# Side-chain replacements in a nanobody against a Microbacterium glutaredoxin domain-containing protein

The target, a glutaredoxin domain-containing protein from Microbacterium: MSVVTVWTKPGCGPCAAVKTALTAAKVPFVERDLSAPDAAEDLKRFQRRGLASTPITEYSVKAVPGLLPSEIGEVIDLWRSDHHVEQT

The starting nanobody, numbered sequentially along its chain: QVQLVESGGGLVQAGGSLRLSCAASRSFDDFLAIGWYRQAPGKQRELVADIVNERSINYADSVKGRFTIARDNAKNTAYLQMNSLKPEDTAVYYCNAIRLTGTAEVLWGQGTQVTVSS

Backbone model:
Amino acid sequence: MSVVTVWTKPGCGPCAAVKTALTAAKVPFVERDLSAPDAAEDLKRFQRRGLASTPITEYSVKAVPGLLPSEIGEVIDLWRSDHHVEQT
Amino acid sequence: QVQLVESGGGLVQAGGSLRLSCAASRSFDDFLAIGWYRQAPGKQRELVADIVNERSINYADSVKGRFTIARDNAKNTAYLQMNSLKPEDTAVYYCNAIRLTGTAEVLWGQGTQVTVSS
């Protein structure tokens, strides 16, 4: 099972907003620095997809840029579908 | 600044129904999520139900099948229909929302008391 990844860079104000929103929505995530040397291949794969700037919010096959509620919501919806609400 | 105002709480007998409303002072267009939490005396605040982006509805196990959440974008209002109420549903119910407009705002209402007597 993958987790939600928020790709950030130093000094990215909008990245903080995405992290706050996911925390408030109870969606666990990991943060990764897209400018770090160990993310060089990740930067290239996002650039090929036209994702030029942070934040990038990624889960499974879905990656969305920016702060649009509809796009962040799509990542949350996909994560929730894999992490079913408990049935008693 | 954005405000959430709850209404519809009160005293009801077990087996009864209540409908809570949460009116927002701004359009729901910027809302990532809206929902309801509750807190009974001596207990931690717990999620009751929420809607993420009109696509994903989540309910606490204790209320599934009895409570229904809905949102009305034309009125900027969310509703919690509470049926088959039990004494253990007694709590202060809080509206909660997450708004994204360039920053993230986590919004809470003032709370509305629901008391269920046997």

All structures here are modeled, and every effect on binding is a prediction drawn from them rather than a measurement.

## N53H + L100Y

Predicted binding after N53H + L100Y is far worse than that of the starting design, which remains the baseline. In that design, CDR2 residue N53 hydrogen-bonds to the backbone of target S70, while L100 in CDR3 rests against target A21, P69 and I72. Both replacements put rings into these spots, and the candidate finds no reliable binding pose. Crowding is a plausible cause, but it cannot be assigned to either position.

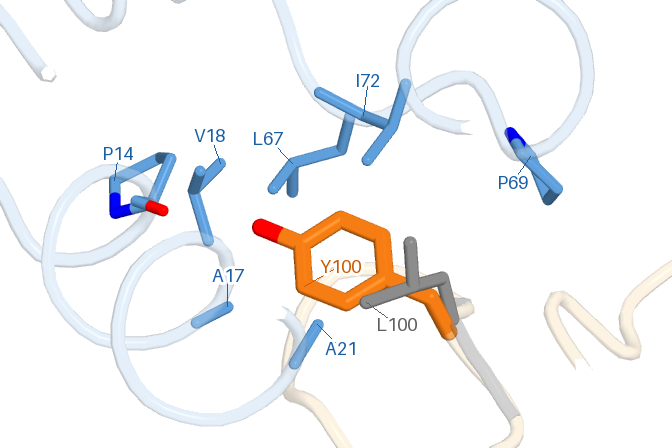
L100Y overlaid on the baseline pose near target A21, P69 and I72, with the old side chain gray, the new one orange and target residues blue. Dashes in these pictures mark polar contacts in a single prediction; the discussion ignores those that don't recur across predictions.

## D29I + L32I

With D29I + L32I in CDR1, predicted binding goes down, and the baseline stands. Position 29 only grazes target P69 either way. L32 spans target P69, I72 and I76, whereas isoleucine misses I76, and binder S56 also loses its hydrogen bond to target R80. Isoleucine branches closer to the backbone than leucine and may fit this hydrophobic patch less well, although D29I could contribute.

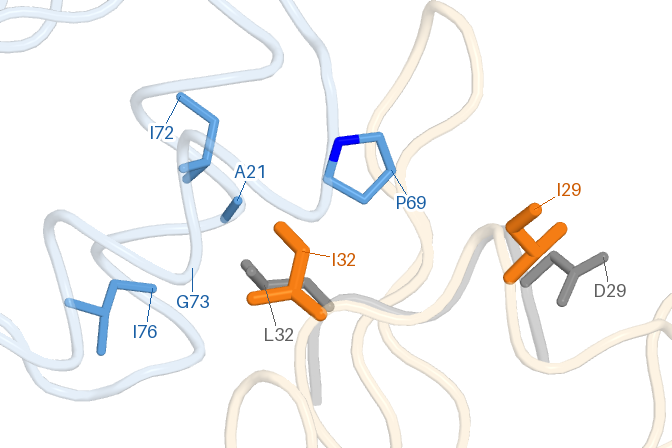
L32I and D29I, shown with target P69, I72 and I76.

## F31V + L32Y + S56E + L100W

The verdict on F31V + L32Y + S56E + L100W is strongly destabilizing for modeled binding, and the candidate is dropped. No dependable pose emerges. Binder F31 is peripheral, but both interface leucines become large aromatics. In CDR2, S56E also places a negative charge where serine lies against the acidic target D77. Poor fit and repulsion are both possible explanations.

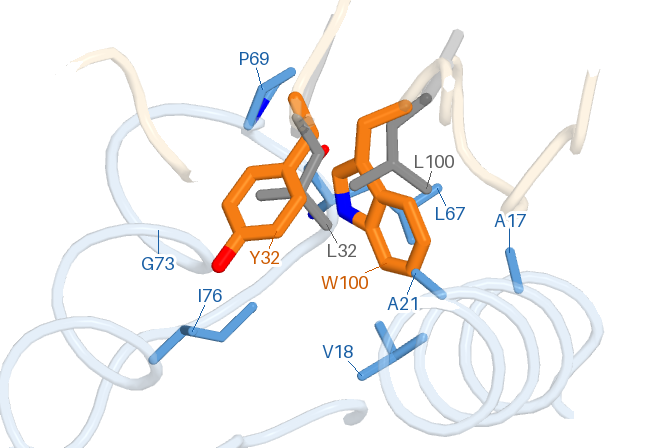
L100W and L32Y overlaid on the baseline pose, with target A21, L67, P69 and I76.

## F31L + L32G + R55N + G102V

F31L + L32G + R55N + G102V pushes predicted binding sharply downward, so the baseline is unchanged. Glycine removes the side chain that covers target P69, I72 and I76, and asparagine cannot reproduce the salt bridge from CDR2 residue R55 to target E74. These losses seem likelier causes than the changes at binder positions 31 and 102, which make little contact, but the candidate has no credible pose to confirm this.

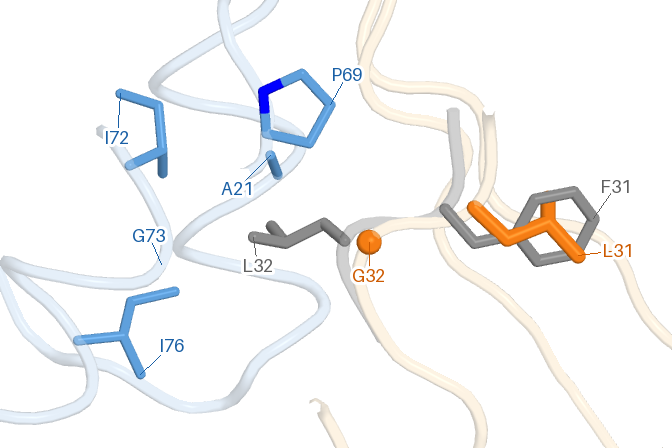
L32G and F31L overlaid on the baseline pose, with target P69, I72 and I76.

## I57K

When I57K is introduced, predicted binding improves, and the candidate becomes the baseline. I57 in CDR2 has no consistent contact with the target. K57 reaches the target's C-terminal tail, lying against T88 and forming a backbone-to-backbone hydrogen bond with E86. The backbone of binder R55 also bonds to target T88, while binder L100 slips away from target P69 and I72.

The new bonds do not use lysine's charged tip. Its long, flexible side chain may simply let the acidic tail approach the binder's backbone more easily than isoleucine does.

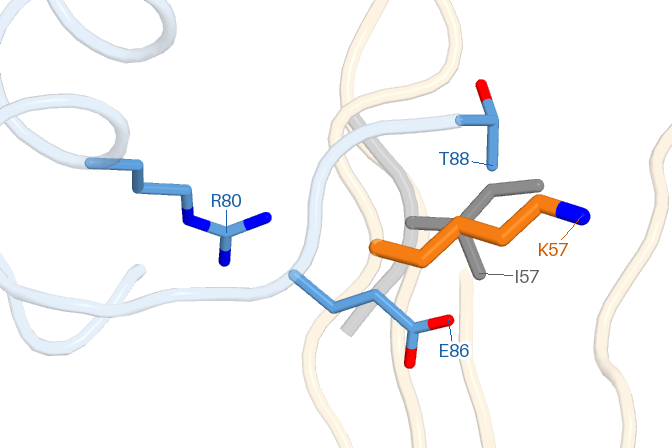
I57K, shown with target R80, E86 and T88.

## D29T + A33V + N58W + G102Y

Binding after D29T + A33V + N58W + G102Y is predicted to be better than that of the baseline, and all four replacements carry forward. Local changes are modest. W58 in CDR2 meets target V85 as asparagine does, though with a broader hydrophobic face. V33 in CDR1 just reaches target A25, and binder positions 29 and 102 stay marginal.

More happens elsewhere. Binder K57 and Y59 form backbone hydrogen bonds with target Q87, replacing the earlier bonds to E86 and T88, and framework Y37 bonds to target K26. This rearrangement may underlie the gain, but the candidate does not show which replacement drives it.

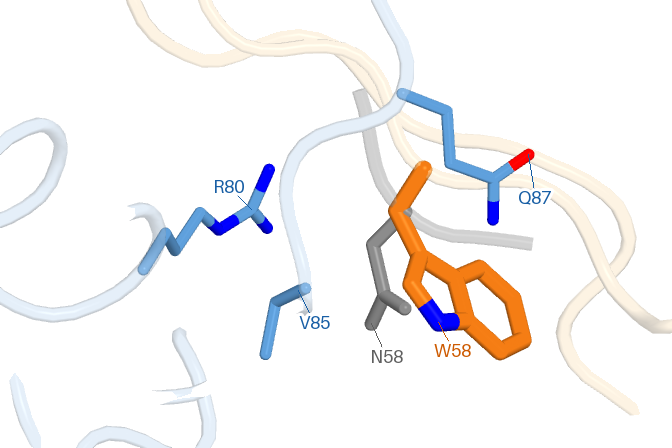
N58W, shown with target R80, V85 and Q87.

## V33A

If V33A restores the original alanine, predicted binding falls, so valine stays. The light touch on target A25 disappears, along with the hydrogen bonds from binder Y37 to target K26 and from binder K57 and Y59 to target Q87. This isolates V33 as a contributor in the current baseline. With so little direct contact, it probably helps by positioning other parts of the binder.

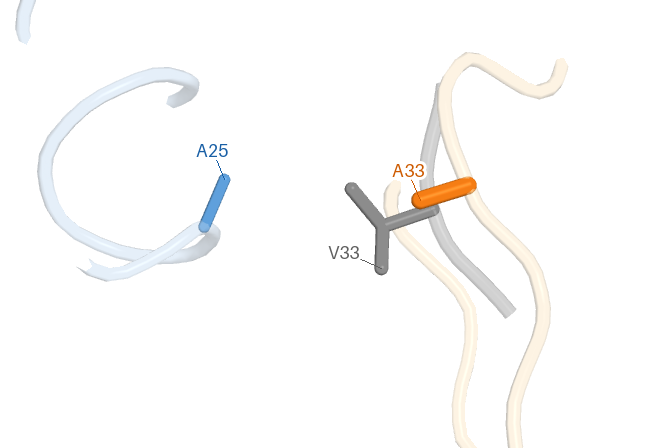
V33A, shown with target A25.

## L100F

L100F is judged strongly destabilizing for predicted binding and is not retained. In this baseline, L100 sits against target A17, A21 and L67. Phenylalanine keeps those partners and adds V18, P69 and I72. However, binder L32 loses target I72, V52 loses target G73, and Y37 loses its bond to target K26. The ring appears to make room for itself at the expense of the wider fit, so extra contacts at one position can mislead.

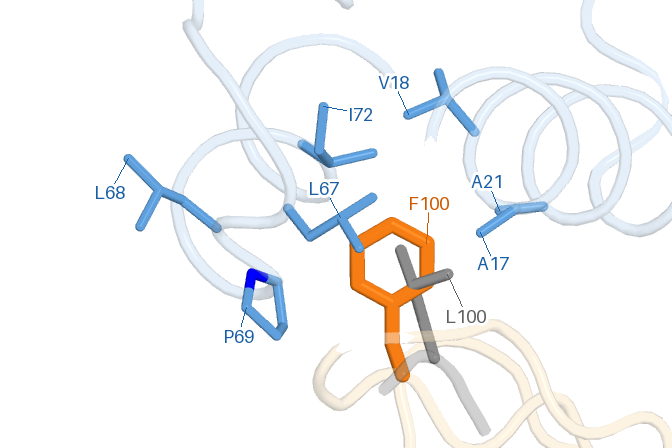
L100F, shown with target A17, V18, A21, L67, P69 and I72.

## N53A + E54G

N53A + E54G moves predicted binding upward and gives a new baseline. A53 surrenders asparagine's hydrogen bond to target S70 and settles against P69. E54 has no lasting target contact, whereas G54 skims target S70, G73, E74 and D77. Binder S56 switches its hydrogen bonds from target R80 to D77.

Smaller residues may let CDR2 nestle against this helix, and removing glutamate may relieve repulsion from target E74 and D77. The two replacements are not tested separately.

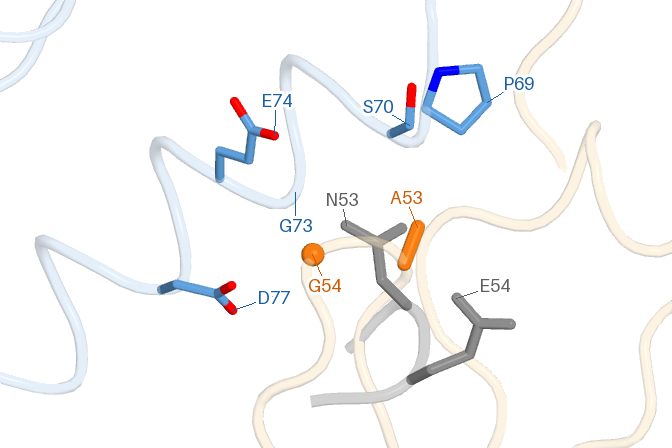
N53A and E54G, shown with target P69, S70, G73, E74 and D77.

## L100S

When L100S enters the baseline, predicted binding declines steeply, and leucine is kept. The candidate has no convincing pose. Serine is short and polar, a poor substitute against the hydrophobic surface of target A17, A21 and L67. Together with L100F, this suggests that the site needs a nonpolar side chain of about leucine's size and shape.

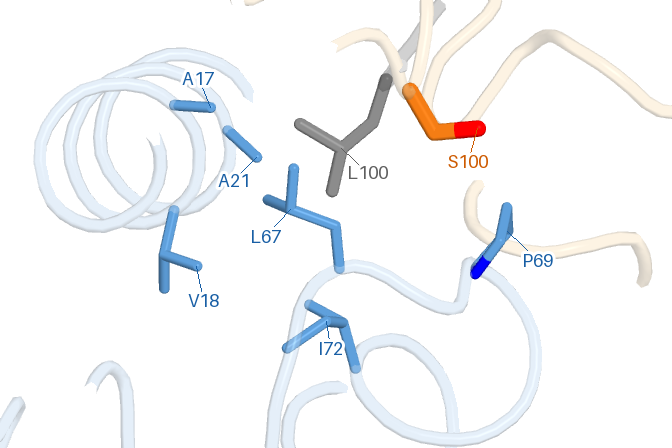
L100S, shown with target A17, A21 and L67.

## T29I + L32W + G54N + Y102V

Modeled binding after T29I + L32W + G54N + Y102V is much worse than that of the baseline, which stays in place. The pose is again unresolved. Tryptophan may overfill the space leucine occupies at target P69, I72 and I76, and asparagine adds a side chain where G54 runs close to the helix. Binder positions 29 and 102 are peripheral, but no single cause can be picked out.

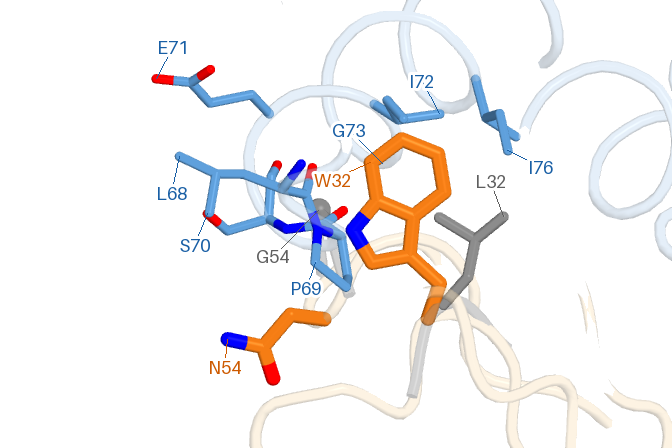
L32W and G54N overlaid on the baseline pose, with target P69, S70, I72, G73 and I76.

## Y102V

With Y102V alone, predicted binding stays about the same, and the baseline keeps tyrosine. Either residue at this CDR3 position only brushes target A17 and L67. The aromatic ring therefore seems dispensable, and the preceding candidate's decline more likely involves its other replacements.

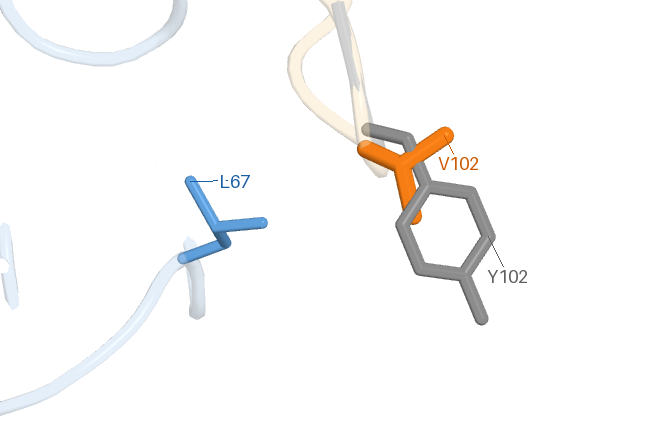
Y102V, shown with target L67.

## D30E + S56I

The prediction for D30E + S56I is strongly destabilizing, and neither replacement is kept. In CDR1, position 30 loses only a faint contact with target P69. Binder S56 hydrogen-bonds to target D77 and lies against E86, whereas isoleucine merely presses on D77. The bonds from binder K57 and Y59 to target Q87 also vanish, and a salt bridge gained between binder R55 and target E74 does not compensate. A bulky nonpolar group probably suits this acidic spot poorly, though its effect is not isolated.

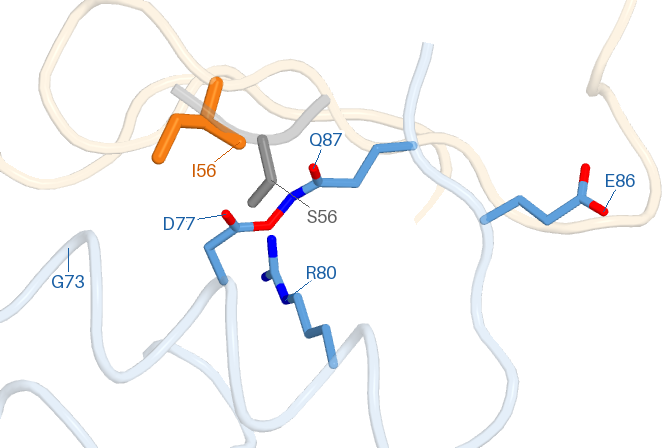
S56I, shown with target D77, R80, E86 and Q87.

## D30T + V52R + G54F + Y59F

D30T + V52R + G54F + Y59F drives predicted binding far downward, leaving the baseline as it is. In CDR2, V52 fits against target G73, I76 and R80. Arginine adds a salt bridge to target D77 and a hydrogen bond to G73, but brings its positive charge close to R80. F54 leans on target S70 and E74, while T30 and F59 have no stable contact.

The backbone bonds from binder positions 57 and 59 to target Q87 are lost, as is the contact between binder L100 and target A21. Added bulk and repulsion may together dislodge CDR2.

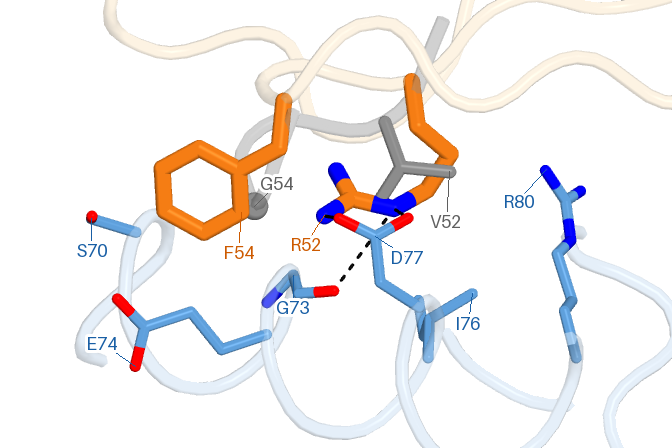
V52R and G54F, shown with target S70, G73, E74, I76, D77 and R80.

## L32I + I98V

When L32I + I98V is introduced, predicted binding weakens greatly, and the pair is discarded. I32 retains target P69 but loses I72 and I76, echoing the earlier candidate with isoleucine here. In CDR3, I98 covers target A21, A24 and A25, and the shorter valine misses A25. Binder V33 moves onto that alanine, but L100 loses target A21. Even conservative replacements appear to loosen these hydrophobic contacts, although their separate shares are unknown.

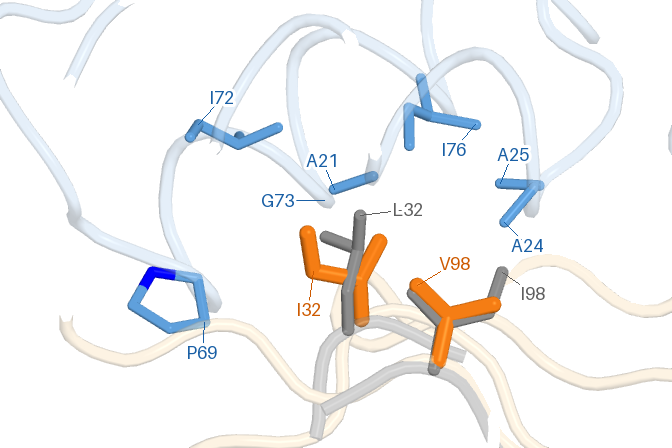
L32I and I98V, shown with target A21, A24, A25, P69, I72 and I76.

## I98Y

Predicted binding after I98Y is far below that of the baseline, so isoleucine remains. Of the three target alanines, tyrosine keeps only A24. Binder L100 and A104 also lose target A21, although L32 now reaches it. Alanines give a helix a low, nonpolar face, which isoleucine seems to cover well, while the larger ring may hold CDR3 away from it.

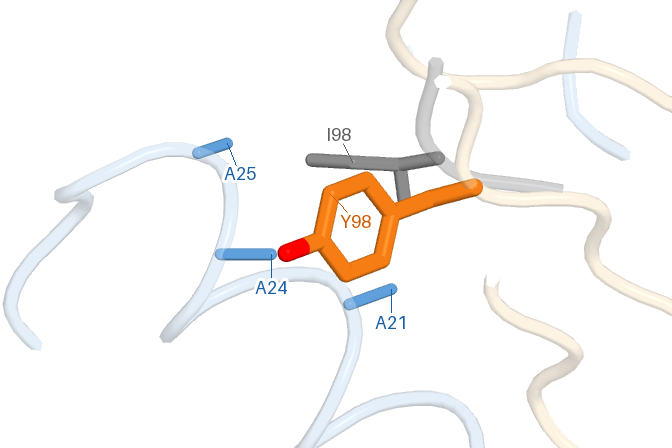
I98Y, shown with target A21, A24 and A25.

## The resulting design

The best design carries D29T + A33V + N53A + E54G + I57K + N58W + G102Y. It is predicted to bind far better than the starting nanobody, and its interface is modeled with confidence.

Its sequence: QVQLVESGGGLVQAGGSLRLSCAASRSFTDFLVIGWYRQAPGKQRELVADIVAGRSKWYADSVKGRFTIARDNAKNTAYLQMNSLKPEDTAVYYCNAIRLTYTAEVLWGQGTQVTVSS

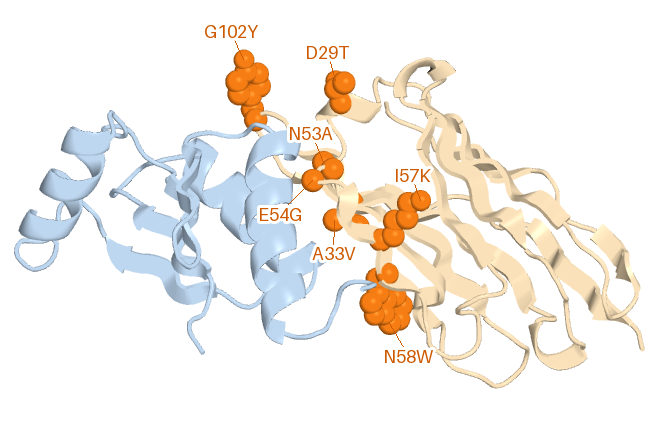
The final complex, with the target pale blue, the binder pale orange and side chains that differ from the start as orange spheres.

## What the target asks of a binder

The predictions favor medium-sized aliphatic side chains on the target's hydrophobic helix faces. Binder L32 covers target P69, I72 and I76, I98 covers target A21, A24 and A25, and L100 meets target A17, A21 and L67. Binder A104 adds contact with target A17, T20 and A21, and V33 appears to support the arrangement.

In CDR2, the models favor compact residues along the target helix: V52, A53, G54 and S56, whose hydroxyl suits target D77. Binder D50 supplies the negative charge that pairs with target R80. At the target's tail, binder K57 and Y59 make backbone hydrogen bonds with Q87, framework K64 lies against that same residue, and W58 covers target V85. Binder position 102 accepts either tyrosine or valine.

The predictions argue against aromatic rings at binder positions 98 and 100, serine at 100 and alanine at 33. On evidence from combined replacements only, they also discourage changing L32, shortening I98, or adding bulk at binder positions 52, 54 and 56. A new local contact is no assurance of better predicted binding when it comes at the cost of the surrounding fit.